Substitutions in a minibinder against a putative PIN-family toxin

The site poses the problem of covering a largely nonpolar surface while accommodating the polar groups around it. It mixes small alanines (A61, A65, A90, A93, A94) with larger hydrophobic residues (M64, L89, L98), the imidazole of H68 and charged side chains such as R86 and E100. The target is a putative PIN-family toxin component of a toxin-antitoxin system from Rhodospirillales. Nothing here is measured: all structures and effects on binding are computed.

Target sequence: MTQPIPQPDPAARQEVPLRAVLDTNILVAYALLDGGDLRRHAAIRRTVERVRAAGGLLGSAATMAELHGVLMRPGFDRYRPAAERRRFLAEIAAEVRLVEPASVARLCRDPEDDMFLAVALAAGSPWLVTVDKQLLAVRGVGRTRVLRPERFLDAVENPPRPTA

Starting binder, 85 residues: NEKNVPKEELEKLKKELEKIIEELKKAEKINETKTLAKILAILVKAATQINKVLAEVFALDPPDDKEYLIKAAEIIIKAIEEKMQ

Here is the predicted structure of the unmutated complex.
């Protein structure tokens, strides 16, 4: 016996924009969710669902190529069939707003992490959501904040009160 | 951002993709993961120049990586030809 799940109230729209760069691992973890560790993955699931529902996904040719390359690794066949992973990739490709990346100074030990920062700067994104420690150590670039999924959700759901 | 790519740039892109197809057809298979990733990045970048072609490229279900890259390049070339008309 189940009760109806409350739907989000449209009148309770946040003032905080839901445009975000999500790193590859966030999208891969979301695509491979199978109801396993729900607590660990709940913040990732909600993050991706909130940003997708808002039409706020940001990316570049480089971030989409990386997503495809990682998600189509044969080792992931054990989690989801390749056809389902391709279908997810096609959905993300149709939803993502593509920008030309900005040039950035080297900010991370792994240069591949700089491509997410470059998208965020080029798009003027308020958010870059990641679990990567090197990206998190940057904390922010320009107006972009670099946050874990849990912190991102807290920021968008409990925005700071304006100071008078 | 609007994607208003000049016809001259589309022609250069088409020629680059045709050269990639020719090189792939000469190869028996893709031997290195790094080569696969490099060609994929070129194709994805090309696909992003054309409205909604990237989703079509990502939806392909090829028998192997070589055929994937060839089919992806062919879809992008067809979209370029349609855009130039």
């Amino acid at each position: 016996m189940t009760q109806p799940i409350p739907q989000p109230d449209p009148a309770a729209r946040q003032e905080v924009p839901l445009r975000a760069v999500l790193d590859t691992n966030i999208l891969v973890a979301y695509a491979l969710l199978d109801g396993g560790d729900l607590r660990r993955h709940a913040a990732i699931r909600r993050t991706v669902e909130r940003v997708r529902a808002a039409g706020g996904l940001l990316g570049s040719a480089a971030t989409m190529a990386e997503l495809h390359g990682v998600l189509m690794r044969p080792g992931f066949d054990r989690y989801r069939p390749a056809a389902e992973r391709r279908r997810f990739l096609a959905e993300i490709a149709a939803e993502v707003r593509l920008v030309e990346p900005a040039s950035v100074a080297r900010l991370c030990r792994d240069p591949e992490d700089d491509m997410f920062l470059a998208v965020a700067l080029a798009a003027g994104s308020p958010w870059l959501v990641t679990v990567d420690k090197q990206l998190l150590a940057v904390r922010g670039v320009g107006r972009t904040r670099v946050l874990r999924p849990e912190r991102f959700l807290d920021a968008v759901e409990n925005p700071p009160r304006p100071t008078a | 951002n609007e994607k208003n790519v000049p016809k001259e740039e589309l022609e250069k892109l088409k020629k680059e993709l045709e050269k990639i197809i020719e090189e792939l057809k000469k190869a028996e298979k893709i031997n290195e993961t790094k080569t696969l990733a490099k060609i994929l990045a070129i194709l994805v970048k090309a696909a992003t120049q054309i409205n909604k072609v990237l989703a079509e490229v990502f939806a392909l279900d090829p028998p192997d990586d070589k055929e994937y890259l060839i089919k992806a390049a062919e879809i992008i070339i067809k979209a370029i030809e349609e855009k130039m008309q």

Substitutions always refer to the binder. Each variant is made from and compared with the template, the best design up to that point.

1. Introducing L40Y into the binder is predicted to lower its affinity sharply. L40, in helix 2, rests against target H68, whereas the variant cannot be placed reliably on the target. Tyrosine adds a ring and a hydroxyl, and either might be hard to accommodate here.

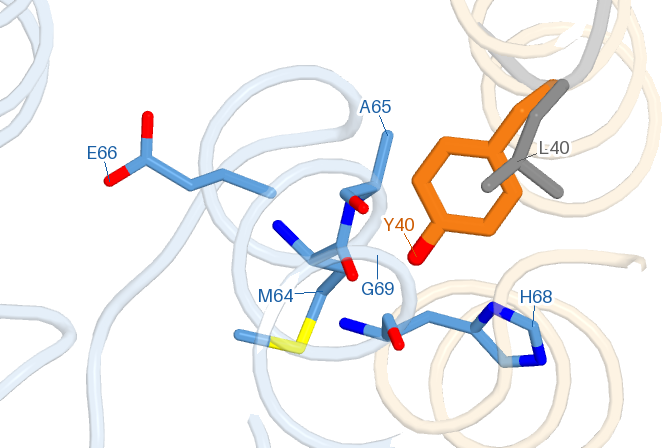
L40Y overlaid on the earlier pose near target A65, H68 and G69, with the old side chain gray, the new one orange and target residues blue. The close-ups each come from a single predicted structure, whose polar contacts are dashed; the text counts only contacts that most of the models share.

2. The K7L/F58M variant's engagement with the target likely fades greatly. Position 7, in helix 1, makes no lasting contact in either form. F58, in helix 3, lies against target M64, H68, L89, A90 and A93, and methionine keeps all but A90. A flexible chain may fill this patch less well than a flat ring, although K7L could contribute.

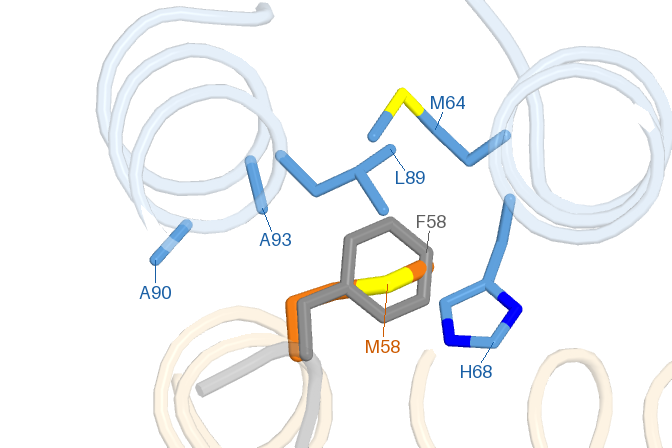
F58M with target M64, H68, L89, A90 and A93.

3. The V44A/Y68F change is predicted to hurt binding severely, leaving no dependable pose. In the template, V44 in helix 2 covers target A61 and A65, while binder Y68 in helix 4 leans on target H68 and hydrogen-bonds to it. The pair removes both nonpolar bulk and a hydroxyl, and this variant cannot separate their effects.

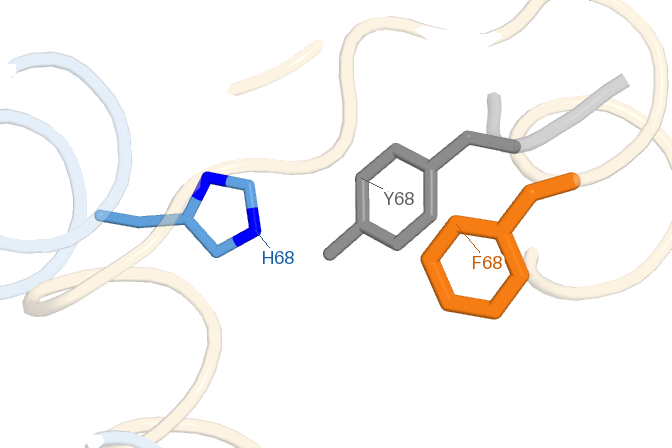
Y68F overlaid on the earlier pose beside target H68.

4. Introducing K3G and L40M is expected to lower affinity substantially. K3, in a loop, only grazes target E100, and L40 meets target H68; the variant has no well-defined placement. Both substitutions add flexibility, in the backbone and side chain respectively, but the cause remains unresolved.

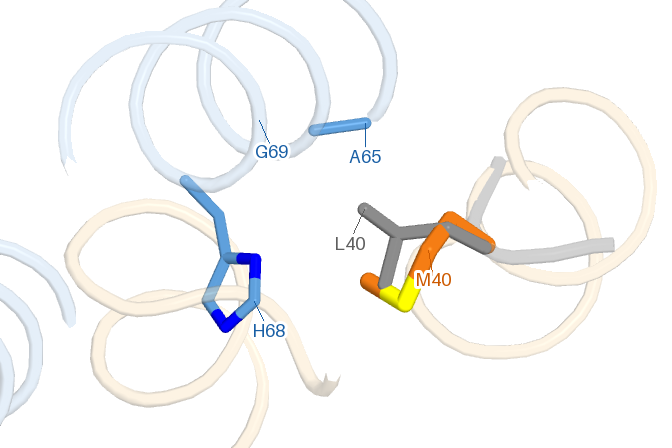
L40M overlaid on the earlier pose near target A65, H68 and G69.

5. The K3F/L60R variant's engagement likely weakens greatly, and no trustworthy complex emerges. Loop residue L60 hydrogen-bonds to target R86 through its backbone, which arginine could also do in principle. A positive charge near target R86 and R87 may be unfavorable, though the effect of losing the K3 charge near target E100 cannot be excluded.

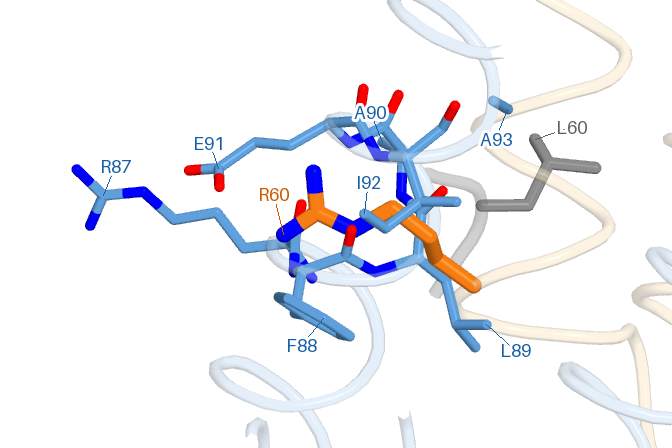
L60R overlaid on the earlier pose near target R87, A90 and E91.

6. The Y68F change alone is predicted to hurt binding severely. Phenylalanine retains the ring but lacks the hydroxyl that bonds to target H68, and the pose becomes indeterminate. That hydrogen bond therefore appears important. Its loss would suffice to explain variant 3, leaving the effect of V44A open.

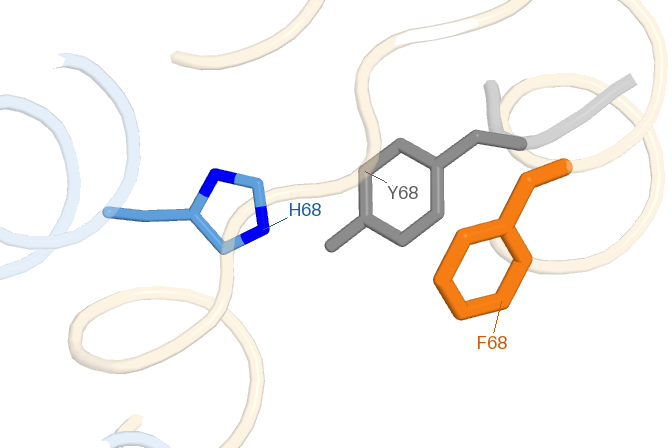
Y68F overlaid on the earlier pose next to target H68.

7. Introducing K3Q and L54R is predicted to reduce affinity steeply, with no credible pose. L54, in helix 3, sits against target M64 and A93, which offer no counter-charge to arginine. Burying a charge there is a plausible cause, although K3Q is not tested separately.

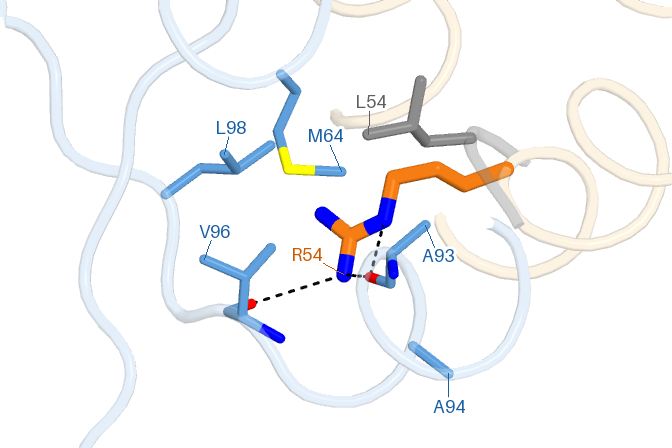
L54R with target M64, A93, A94, V96 and L98.

8. The P63E variant's engagement with the target likely intensifies. Neither proline nor glutamate at this loop position holds a steady contact, so the contacts do not explain the gain. Glutamate may relax the loop or complement the target's nearby arginines at long range. P63E is carried into the template.

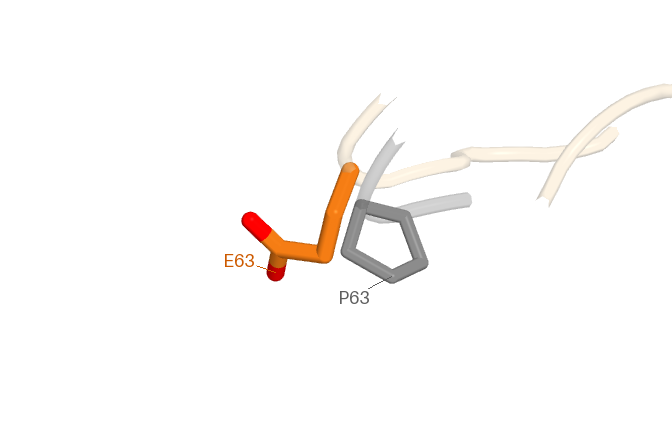
P63E, with no target residue close enough to be drawn.

9. The L40F/A59L change is predicted to help binding. F40 keeps the contact with target H68 and extends to A65. In helix 3, A59 only brushes target A90, whereas L59 lies against both A90 and R87; binder A55 also gains A90. Broader nonpolar coverage probably accounts for the gain, which belongs to the pair, and both are retained. The contrast with variant 1 suggests that tyrosine's hydroxyl, more than its ring, is the difficulty at position 40, although the backgrounds differ.

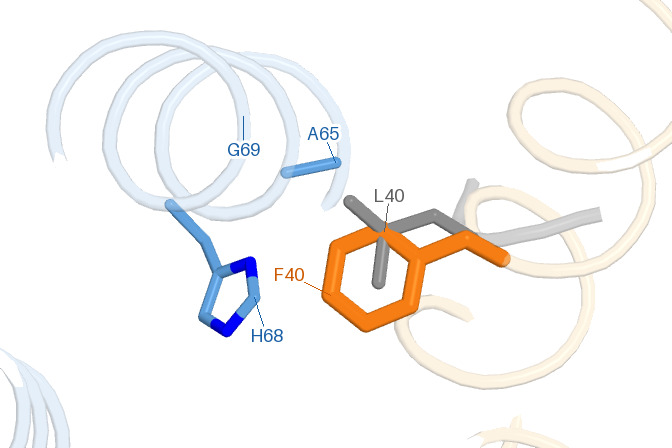
L40F with target A65, H68 and G69.

10. Introducing A55Y and F58K is expected to lower affinity sharply, and the binder adopts a different pose. A55, in helix 3, fits against target A90 and A94, but Y55 finds no stable partner. K58 touches target A90 and E91, abandoning M64, H68, L89 and A93. Lysine seems ill suited to that hydrophobic patch, and tyrosine may be too large for the close approach at position 55.

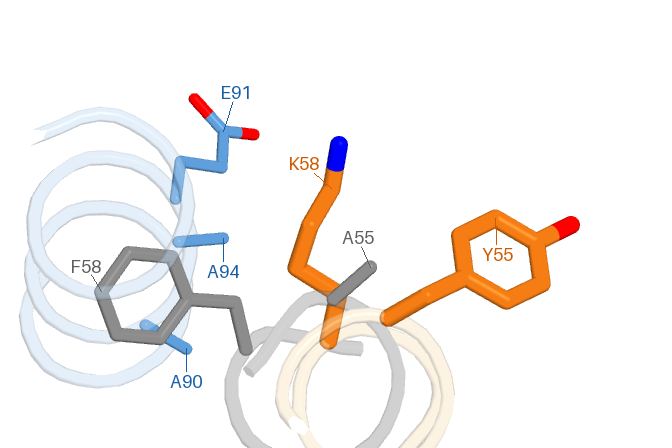
F58K and A55Y with target A90, E91 and A94, the old binder overlaid on the new pose.

11. The F40K/T48I variant's engagement likely fades markedly. K40 gives up the ring's contacts with target A65 and H68. At loop position 48, isoleucine keeps target A61 but exchanges L98 for E100, a poorer partner for a nonpolar group. Binder A55 loses target A94, and binder Y68 loses its hydrogen bond to target H68. Given variant 6, that indirect loss may matter considerably.

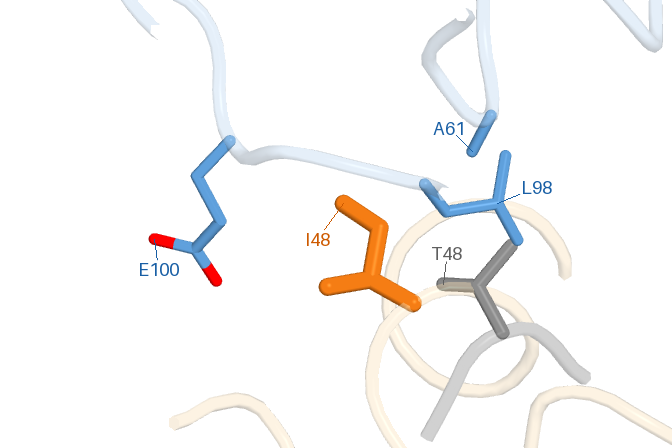
T48I with target A61, L98 and E100.

12. The F40L/D61W change is predicted to hurt binding badly, and no reliable pose remains. Leucine replaces the ring that spans target A65 and H68, while tryptophan cannot form the salt bridge that loop residue D61 makes with target R86. Because earlier templates dock with L40, suspicion falls on D61W, but it is not isolated.

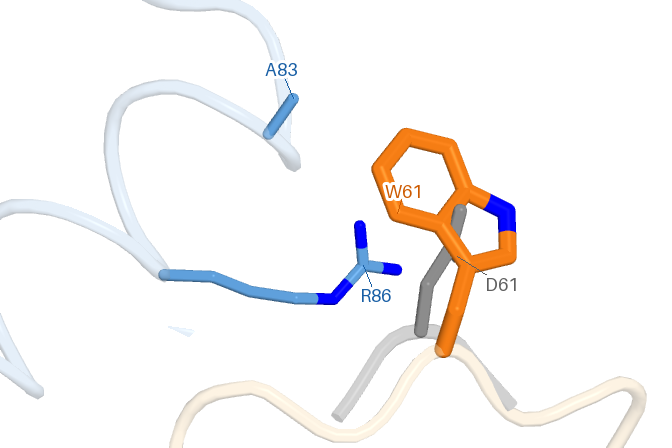
D61W with target A83 and R86.

13. Introducing K3R and V44A is predicted to raise affinity greatly. Position 3 has no persistent contact before or after. A44 relinquishes target A61 and A65 and only skims L98, and the pose shifts. In helix 2, E32 now hydrogen-bonds to target H68, and T33 and L36 reach target A65. Meanwhile, binder F40 leaves target H68, and binder T48 leaves target A61 and L98. The smaller side chain may let the helix settle differently, though a contribution from K3R remains possible. Both enter the template.

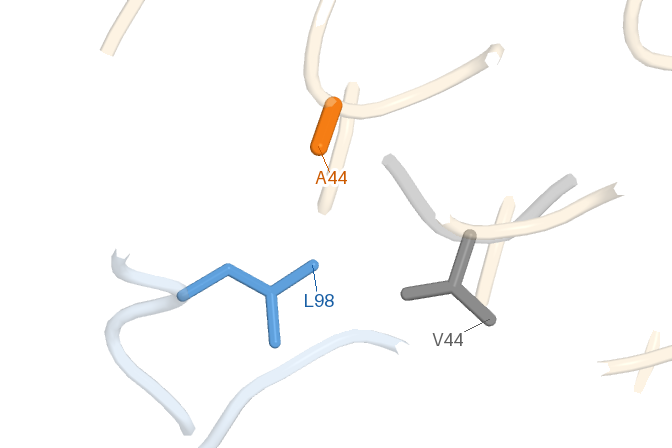
V44A with target L98, the old binder overlaid on the new pose.

14. The A41L/A55Y variant's engagement likely falls off steeply. A41, in helix 2, is at the edge of contact with target A61, whereas L41 meets A62. Y55 touches target A90 just as alanine does. The contacts offer no clear explanation, but added bulk at either position may hold the helices away from the target.

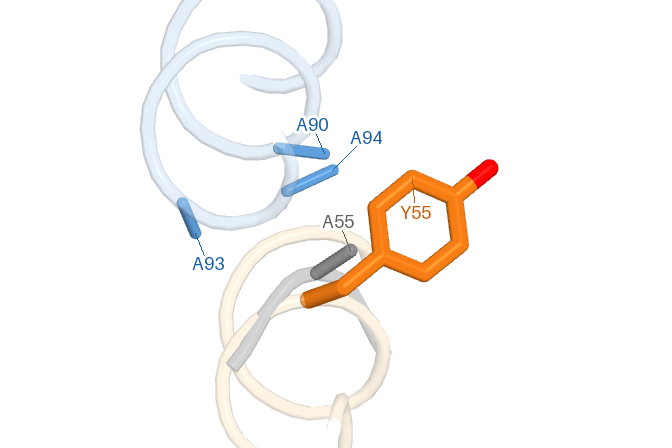
A55Y with target A90, A93 and A94.

15. The I50M/F58V change is expected to hurt binding severely. In helix 3, M50 loses the contact that isoleucine makes with target L98. V58 retains target H68, L89 and A90 but no longer reaches M64 or A93. Binder L54 moves from target L98 to M64, and binder L59 gains target R86. These adjustments apparently fail to compensate for an underfilled patch and an uncovered L98.

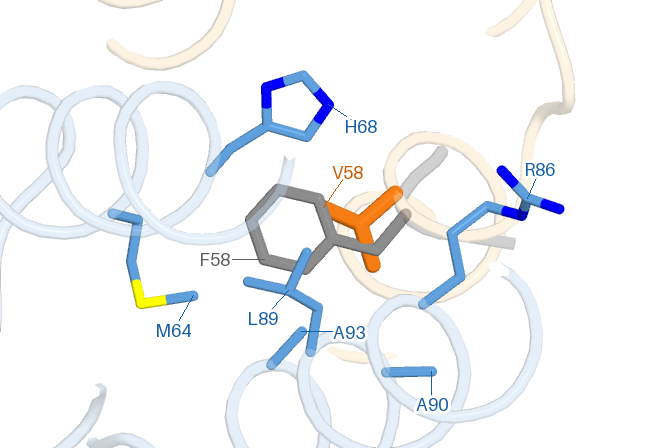
F58V with target M64, H68, R86, L89, A90 and A93.

16. Introducing A41P and A44R is predicted to lower affinity. P41 makes fuller contact with target A61 than alanine does. R44 lies along target L98, V99 and E100, hydrogen-bonds to the L98 backbone and forms a salt bridge with E100, while binder L54 loses target L98. Proline's disturbance of helix 2, or the cost of desolvating and ordering arginine, may outweigh the new interactions.

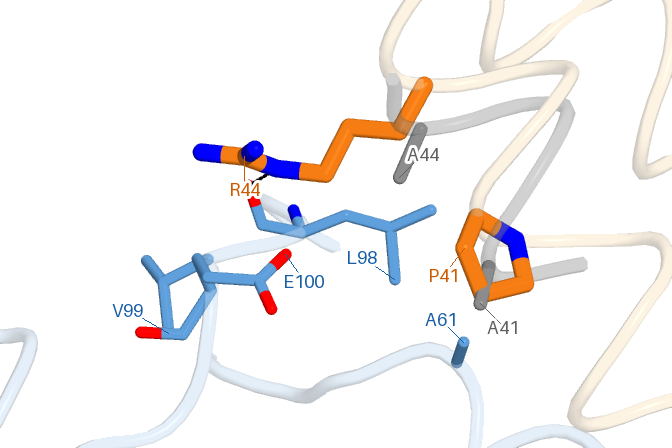
A44R and A41P with target A61, L98, V99 and E100.

17. The L60F variant's engagement with the target likely remains about steady. L60 has only marginal contact with target R86 in this template. F60 makes a backbone hydrogen bond to it, but binder E32 loses its bond to target H68. The two effects may offset each other, and the template is unchanged.

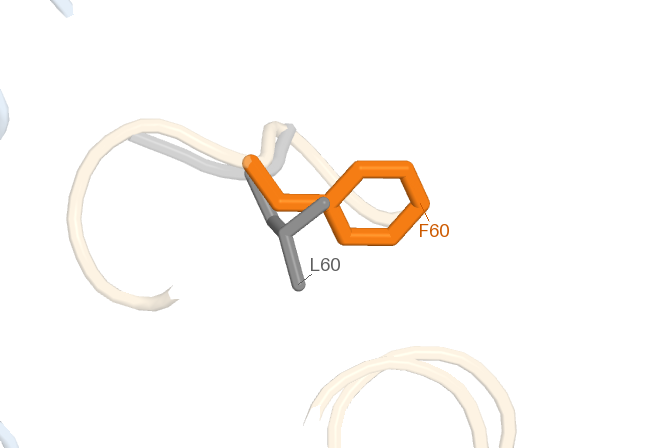
L60F, with no target residue near enough to be shown.

The best design overall is variant 13, which carries K3R, L40F, V44A, A59L and P63E. It is predicted to bind far better than the starting design, with a confidently modelled interface.

Final sequence: NERNVPKEELEKLKKELEKIIEELKKAEKINETKTLAKIFAILAKAATQINKVLAEVFLLDPEDDKEYLIKAAEIIIKAIEEKMQ

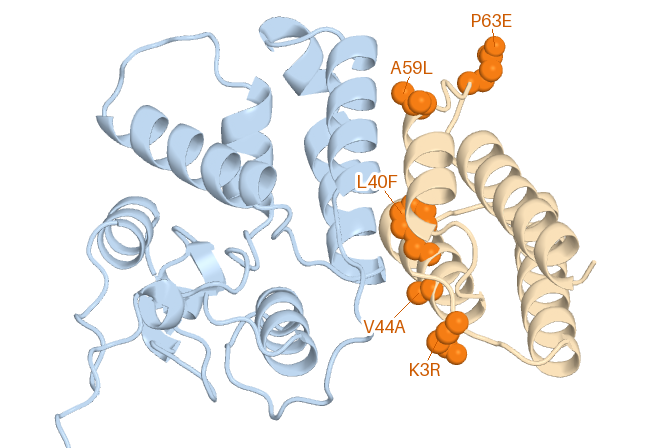
The whole final complex, with the target pale blue, the binder pale orange and side chains that differ from the start as orange spheres.

The predictions favor a broad hydrophobic face on the binder. Its center is the aromatic F58, against target M64, H68, L89, A90 and A93. Binder F40 covers target A61, M64 and A65, with T33 and L36 also at A65. Aliphatic I50 and L54 cover target L98, and L59 covers target R87 and A90. Alanine is favored at binder positions 41, 44 and 55, although the evidence comes from paired substitutions.

Polar groups are favored where they have specific partners: binder Y68 and E32 at target H68, binder D61 at target R86, and binder N51 at the backbone of target A93 and V96. The Y68 hydroxyl has the most direct support. Away from the interface, glutamate is preferred to proline at binder position 63.

The predictions argue against removing that hydroxyl or placing tyrosine at binder position 40. Less directly, they disfavor positive charges at positions 40, 54, 58 and 60, smaller side chains at 58, tyrosine at 55, tryptophan at 61 and proline within helix 2. Additional contacts alone do not ensure stronger predicted binding.